The surface this binder covers on its target, a DUF4265 domain-containing protein, runs across several beta strands, the loops between them and parts of the neighboring helices. It mixes exposed aromatic side chains with many acidic ones. The binder is an 83-residue miniprotein that meets this surface mainly through a long loop and its third helix.

Target sequence: MADTTGKHVKVLFSLDQDEDGWPPVSIEGLWAVQLGEDLVRIDNTPWFVTNIACGDVVRVREDADGELRAIEKIKWSGHCTVRVIPFEDGRLEGQLTPVIDLFAPLGVTGEGLGQFGLVAMDIPAHVDLAAVQELLWRGSDEGWWDFDEGCVGDAWTAPQAR

Starting binder sequence: EITREKLKRIRKNLVVDRDDDDRRGRRNGTDKANIIDAIDNDKEEEYDDEEKRELYVAVIPYVRLLIRLHFRRRHRRRYGRRR

Predicted structure:
Amino acid sequence: MADTTGKHVKVLFSLDQDEDGWPPVSIEGLWAVQLGEDLVRIDNTPWFVTNIACGDVVRVREDADGELRAIEKIKWSGHCTVRVIPFEDGRLEGQLTPVIDLFAPLGVTGEGLGQFGLVAMDIPAHVDLAAVQELLWRGSDEGWWDFDEGCVGDAWTAPQAR
Amino acid sequence: EITREKLKRIRKNLVVDRDDDDRRGRRNGTDKANIIDAIDNDKEEEYDDEEKRELYVAVIPYVRLLIRLHFRRRHRRRYGRRR
């Protein structure tokens, strides 16, 4: 039996835009690793898709044009997804690289969407979430950036003892 | 000439996709997407080059503002309940 594990495929997520125009895109494409006939593991951190994190297992279906479409989330990876927008008039001058660099020592990676000025951060399950949260809030308090939660779990929302 | 209806339709039909190079797990890039293809993928070839330029001047800043307003609204609710 041929094993296609490790093969990367593009998966399209359709987004329902509300009356205010949010989210500002109708489709977001993500790379994923094929796990089986109709299952993939997501290998990007979404900019606009909600309730999806890097590493999530998702069921897909091929449409009439041959594109893989996301159908449903099967299993959460335990990673968190957080999006950050550095302010143009803030200390980072709207630059995305400093955001990525500030969080990298904590074990967080970021994917920048340069034209819209936002970073999608992947926060693995083993990372010290309180440290990430403190840095996020500090940046917000200091006027460096704003942030939004895309996919989080109980460990993220629970009070931290340390 | 750009009409309000054309701008509204474009904003509703934007597509953001990942570059082929992103497949390799590159996490430190700041230009990971191709949004311009979304505007060109309107499927109706009703925009000449000058019209496209005018759309970029208007659409991208508006989308950035929309993102900032959305983040601020959601952030203020969480900030007010921060512990």

All structures and binding effects here come from computation, not measurement. Each mutant is compared with the parent sequence, meaning the best design up to that point.

Is the I60S/H70N mutant likely to gain or lose affinity? Both positions lie in the binder's third helix, where I60 rests against target F116, and H70 touches and hydrogen-bonds to target W22.

Prediction: Likely to lose affinity, so the parent sequence stays. S60 hydrogen-bonds to the backbone of target Q115 but leaves F116, while N70 touches W22 without the hydrogen bond. Small polar side chains may cover these aromatic rings less well.

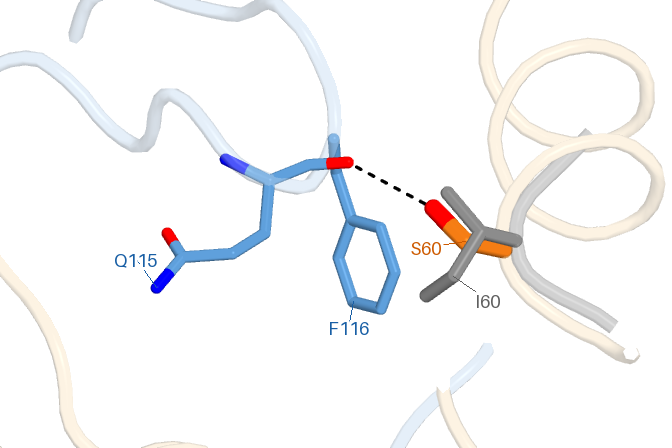
I60S beside target Q115 and F116, with the old side chain in gray, the new one in orange and target residues in blue. Here and below, any dashes link polar atoms that lie close in one sampled model; the text follows the consensus of the predictions, so the two can differ.

If we introduce V16I and D21E into the binder's long loop, does binding go down? V16 pairs with the backbone of target I27 and G29 and nestles among V25, E28, W47, F48 and L113. Binder D21 has no stable contact.

Prediction: No, it is expected to go up, and both changes carry forward. I16 keeps the backbone pairing and trades target E28 and L113 for F116, while E21 remains unengaged. Isoleucine's extra carbon may fit this hydrophobic patch better, though the two changes are not tested separately.

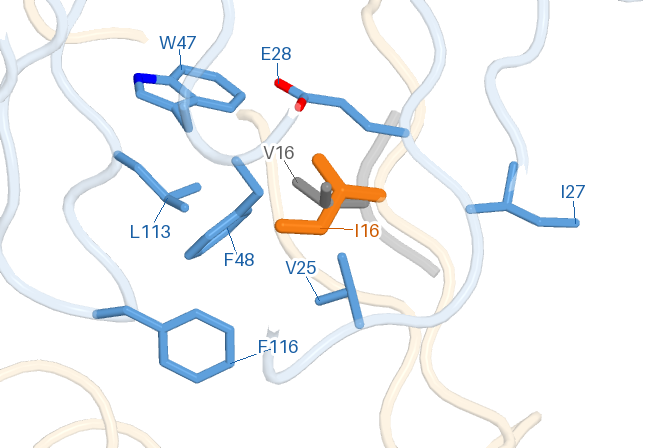
V16I among target V25, W47, F48, L113 and F116.

Is binding gained or reduced with I16V and H75R? Binder I16 occupies that same patch, and H75, in the third helix, leans on target W137.

Prediction: Reduced in the model, so neither change is kept. V16 touches target L113 but loses F48 and F116. R75 stays on W137 and adds a salt bridge to target D146, which may not make up for the smaller side chain in the loop.

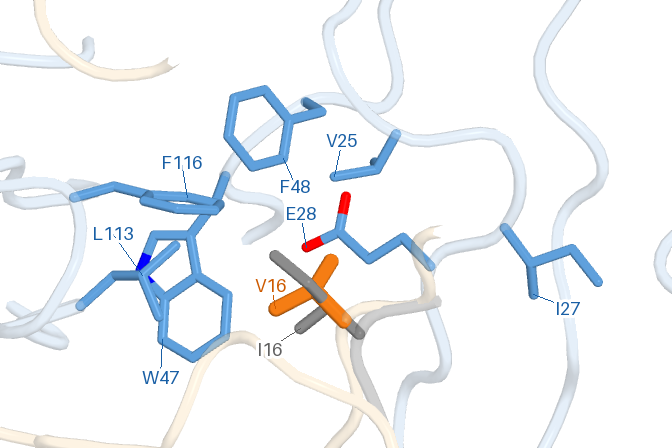
I16V with target V25, W47, F48, L113 and F116.

How does the R11M/G29Y mutant bind compared with the parent sequence? R11, in the binder's first helix, lies against target G21 and P24. The binder's loop residue G29 makes a backbone hydrogen bond to target G112.

Prediction: It is computed to bind more tightly and becomes the parent sequence. M11 retains the old contacts and adds a backbone hydrogen bond to target Q17. Y29 meets target W47 and E111 and pairs with the backbones of G112 and G114. The ring plausibly buries surface that glycine leaves open, but either change could be responsible.

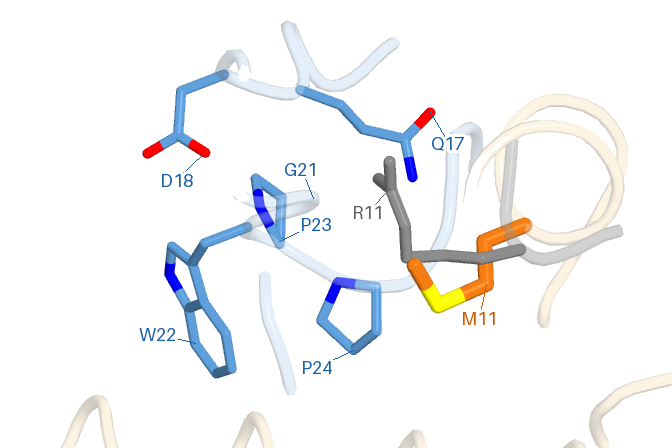
R11M near target Q17, G21 and P24.

Are the loop changes G25R and D31P likely to raise or lower affinity? Binder G25 has no regular partner, and D31 only grazes target Q115.

Prediction: Likely neither; affinity probably holds, and the parent sequence stays. P31 reaches target W47, while R25 finds no lasting contact. Binder Y29 loses its hold on target W47 and G112, so gains and losses may cancel.

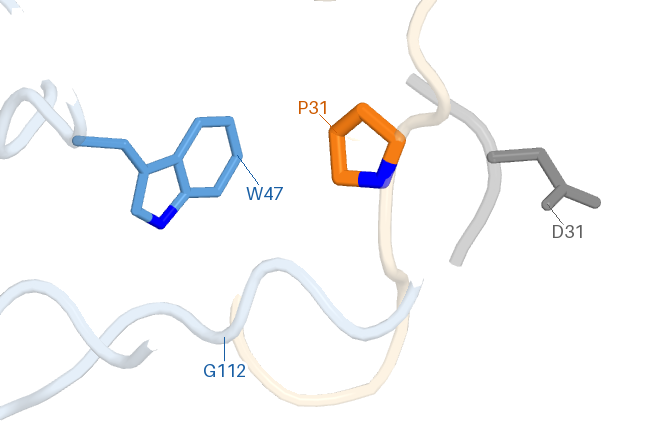
D31P near target W47 and G112, with the old binder superimposed on the new pose.

Does binding drop if we make L66V, F71Y, R73L and R83E? In the binder's third helix, F71 sits among target R83, V84, I85, D146, F147 and D148, L66 skims the target loop around W22, and R73 has no steady partner. The binder's own R83 just brushes target A161.

Prediction: Yes, modelled binding drops, and the mutant is set aside. Y71 loses target R83 and V84 and picks up W22, while the other new residues make little or no contact. The added hydroxyl may fit poorly at this site, though four simultaneous changes leave the cause uncertain.

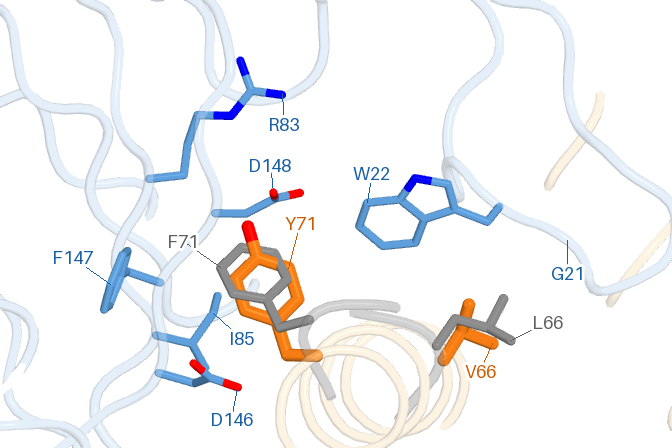
F71Y and L66V with target W22, R83, I85 and D146 through D148.

Do H75V and R78M strengthen or weaken binding? Both third-helix residues touch target W137. R78 also contacts target F147 and E149 and forms salt bridges with D146 and D148.

Prediction: Neither; computed binding is about the same, and the parent sequence is retained. V75 touches target W137, D146 and F147, and M78 preserves the arginine's packing without its charge. Covering this surface may matter more than those salt bridges, although a new bridge from binder R72 to target D146 could be compensating.

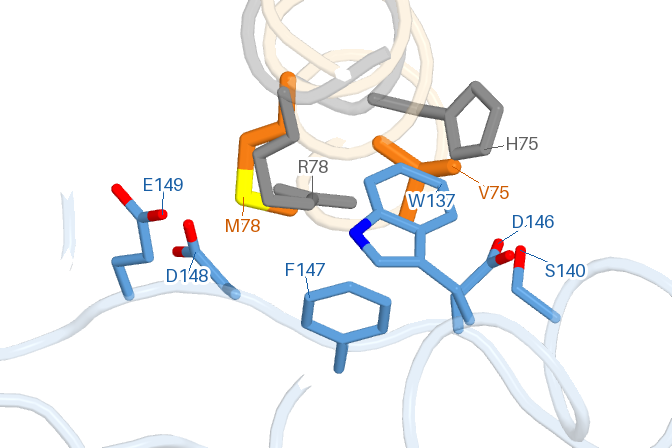
R78M and H75V against target W137 and D146 through E149.

How does the I60V/V63L mutant compare with the parent sequence? In the third helix, I60 lightly brushes target Q115 and F116, while V63 rests on target P24 and F116.

Prediction: It is expected to bind more weakly and is dropped. V60 touches F116, and L63 keeps the same partners as valine, but binder M11 loses target Q17 and G21, and binder I67 trades I85 for F116. The bulkier leucine might shift how the binder sits, though the local contacts show no clear defect.

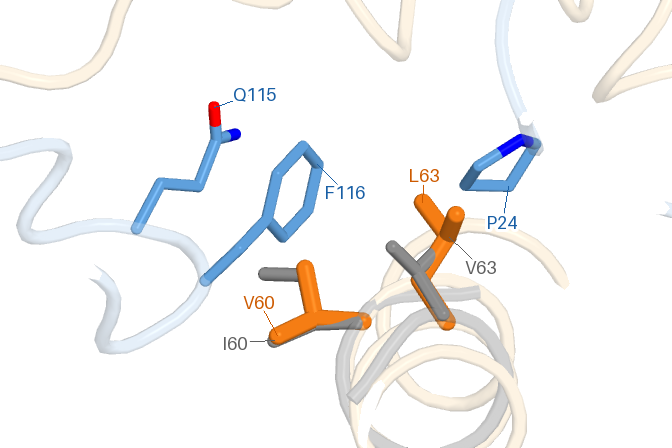
V63L and I60V beside target P24, Q115 and F116.

Is affinity likely to rise or fall with L14A and R68F? Binder L14, in the loop, touches target V25 and pairs with the backbone of S26. R68, in the third helix, lies against target I85 and F87.

Prediction: Probably neither, so the parent sequence stands. A14 preserves leucine's contacts, and F68 keeps only F87. Position 14 seems to work largely through its backbone, which alanine supplies equally well.

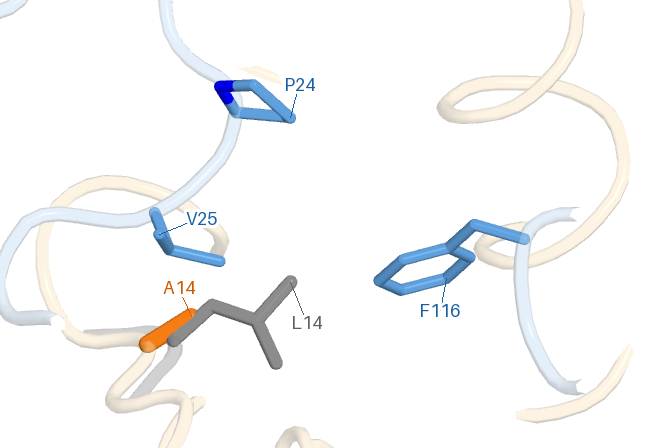
L14A near target P24, V25 and F116.

If we put V15L and R27E into the loop, does binding go down? V15 touches target I27. Binder R27 contacts target I100, forms a salt bridge with D101 and pairs with the backbone of G112.

Prediction: No, it holds roughly steady in the model, and the changes are not adopted. L15 still touches target I27, but E27 disengages, and binder Y29 loses target W47, G112 and G114. The contacts do not explain why these losses cost so little.

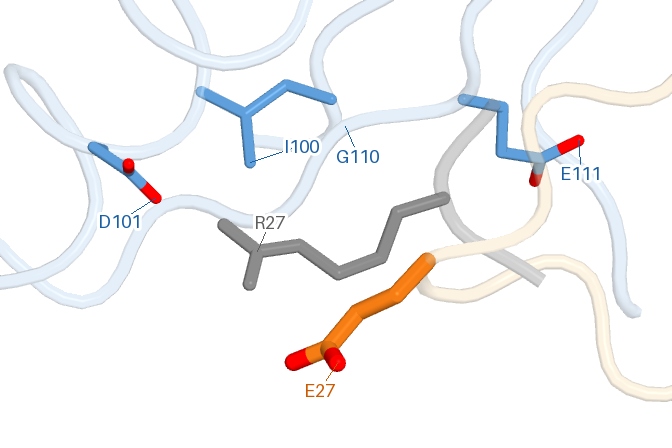
R27E near target I100, D101 and E111.

Is binding gained or reduced with G25R, N28D, D31P and K32Y? In the binder's loop, G25 is unengaged, N28 grazes target L96, T97, G112 and G114, and D31 grazes Q115. K32, in the second helix, touches target W47 and L113 and makes a backbone hydrogen bond to Q115.

Prediction: Gained, as computed, and all four changes join the parent sequence. R25 forms a salt bridge with target D43 and touches E111, D28 hydrogen-bonds to the backbone of target G114, and P31 settles on L113 and F116. Y32 has no stable contact, while binder E21 now reaches target H8 and W31. Since G25R and D31P were neutral as a pair, N28D, K32Y or both appear necessary, perhaps to reposition the loop so that arginine meets the acidic patch.

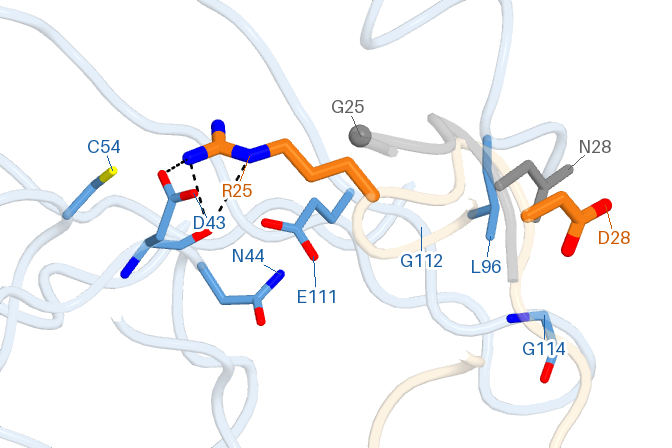
G25R and N28D with target D43, N44, E111 and G114.

How does a mutant with I16V and D28N bind relative to the parent sequence? In the loop, the I16 side chain touches target V25 and W47, and D28 hydrogen-bonds to target G114.

Prediction: It is modelled to bind more weakly, so both changes are discarded. V16 keeps its partners and adds target L113, whereas N28 loses its contact. This hints that aspartate helps anchor the loop, but valine also appeared in an earlier losing mutant and may share the blame.

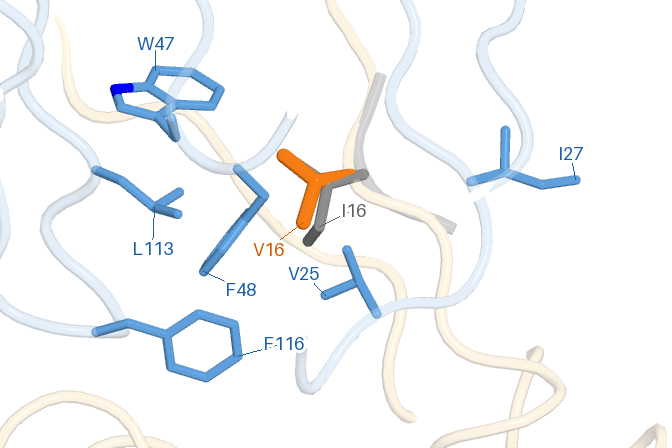
I16V beside target V25, I27, W47 and L113.

Is the R18I/E21M mutant likely to gain or lose affinity? Binder R18 forms salt bridges with target E28 and E111, hydrogen-bonds to the backbones of G29 and T45, and lies against W31, N44 and W47. Its loop neighbor E21 touches target H8 and W31.

Prediction: Likely to lose affinity, leaving the parent sequence in place. M21 keeps glutamate's contacts, but I18 retains only W31 and W47. The probable cost is arginine's polar network, which a hydrocarbon side chain cannot rebuild.

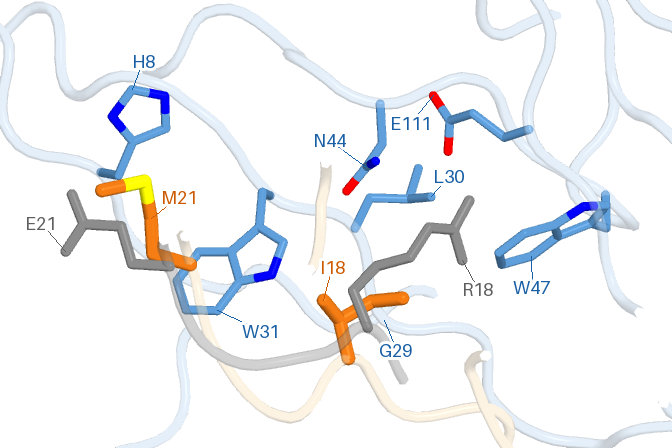
R18I and E21M among target H8, W31, N44, W47 and E111.

Does binding fall with E21N, R24G, R25M and F71D? In the binder's loop, E21 and R24 touch target H8 and W31, and R24 and R25 form salt bridges with D43. On the third helix, F71 sits among target R83 through I85, L118 and D146 through D148.

Prediction: Yes, predicted binding falls sharply, and nothing is kept. N21 disengages, G24 retains only a backbone hydrogen bond to target N44, and M25 moves to target T109. D71 still touches I85 and D146 but brings a negative charge close to D148. Lost ring packing, lost salt bridges and repulsion may all contribute.

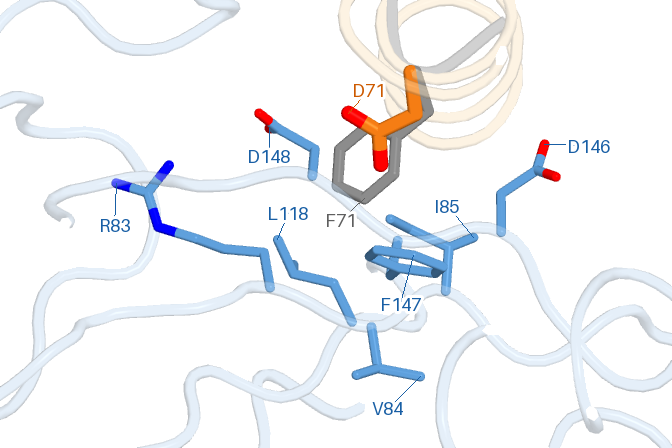
F71D among target R83, I85, L118, D146 and D148.

Is binding improved or reduced by E21H, R27Y, Y29L and R82Y? In the loop, E21 touches target H8 and W31, R27 forms a salt bridge with target D101, and Y29 rests on target W47 and L113. R82, in the third helix, contacts target W137 and forms a salt bridge with D141.

Prediction: Greatly reduced in the model, so the parent sequence stays. H21 disengages, and L29 only skims target G112 and G114. Y27 touches target T97 and I100, and Y82 keeps W137, but neither can form a salt bridge. An earlier mutant tolerated losing R27, so the other changes, or their combination, seem likelier causes.

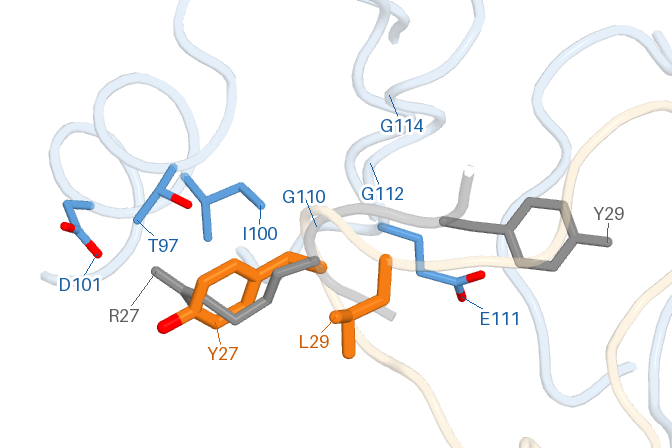
R27Y and Y29L near target T97, I100, D101, G112 and G114.

How does the M11R/E21D mutant bind compared with the parent sequence? M11, in the first helix, touches target P24 and makes a backbone hydrogen bond to Q17, while loop residue E21 lies against target H8 and W31.

Prediction: It is expected to bind more weakly and is not carried forward. R11 touches target G21 and P24 but loses Q17, and D21 has no stable contact. Aspartate may be too short to reach H8 and W31, though its effect cannot be separated from that of M11R.

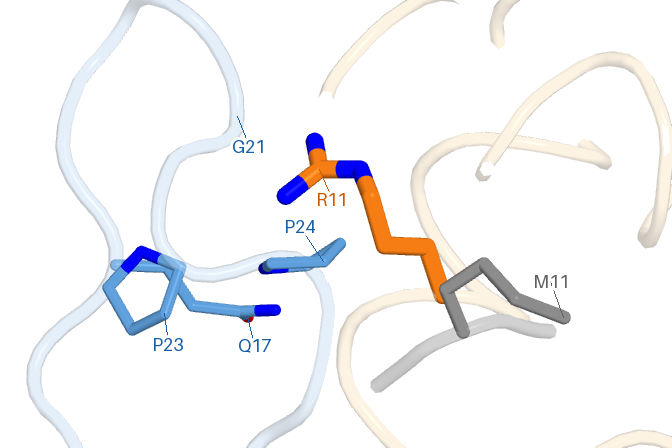
M11R beside target Q17, G21 and P24.

The best design overall carries R11M, V16I, D21E, G25R, N28D, G29Y, D31P and K32Y. It is predicted to bind far better than the starting sequence, and its interface is modelled with confidence.

Final binder sequence: EITREKLKRIMKNLVIDRDDEDRRRRRDYTPYANIIDAIDNDKEEEYDDEEKRELYVAVIPYVRLLIRLHFRRRHRRRYGRRR

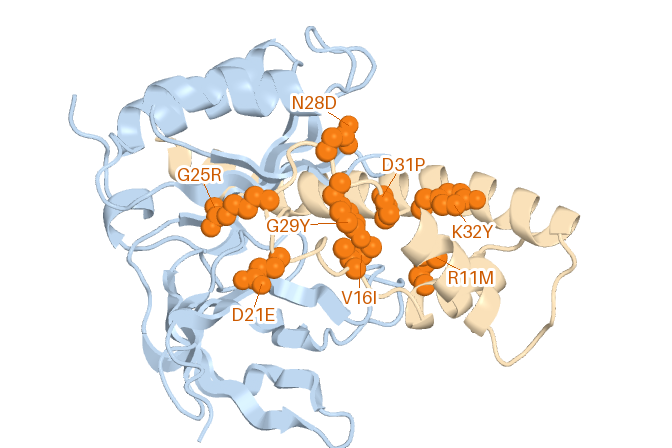
The final complex, with the target in pale blue, the binder in pale orange and side chains that differ from the start as orange spheres.

So what does this target want? The predictions favor a binder loop that pairs with the target's backbone through positions 14 and 16, with isoleucine at 16 against target V25 and W47. They favor arginines at 18, 24 and 25 facing target E28, D43 and E111. Methionine at 11, glutamate at 21, aspartate at 28 and tyrosine at 29 also accompany better predicted binding, although none was changed alone.

Along the third helix, the predictions favor phenylalanine at 71, isoleucine at 60 and valine at 63 near target F116, and histidine at 70 beside target W22. Binder positions 14, 15, 27, 68, 75 and 78 appear more tolerant, at least in some combinations. The predictions argue against putting an acid at 71, stripping the arginines from 18, 24 and 25, or shrinking the side chains at 16, 21 and 29 that cover the target's exposed aromatic rings.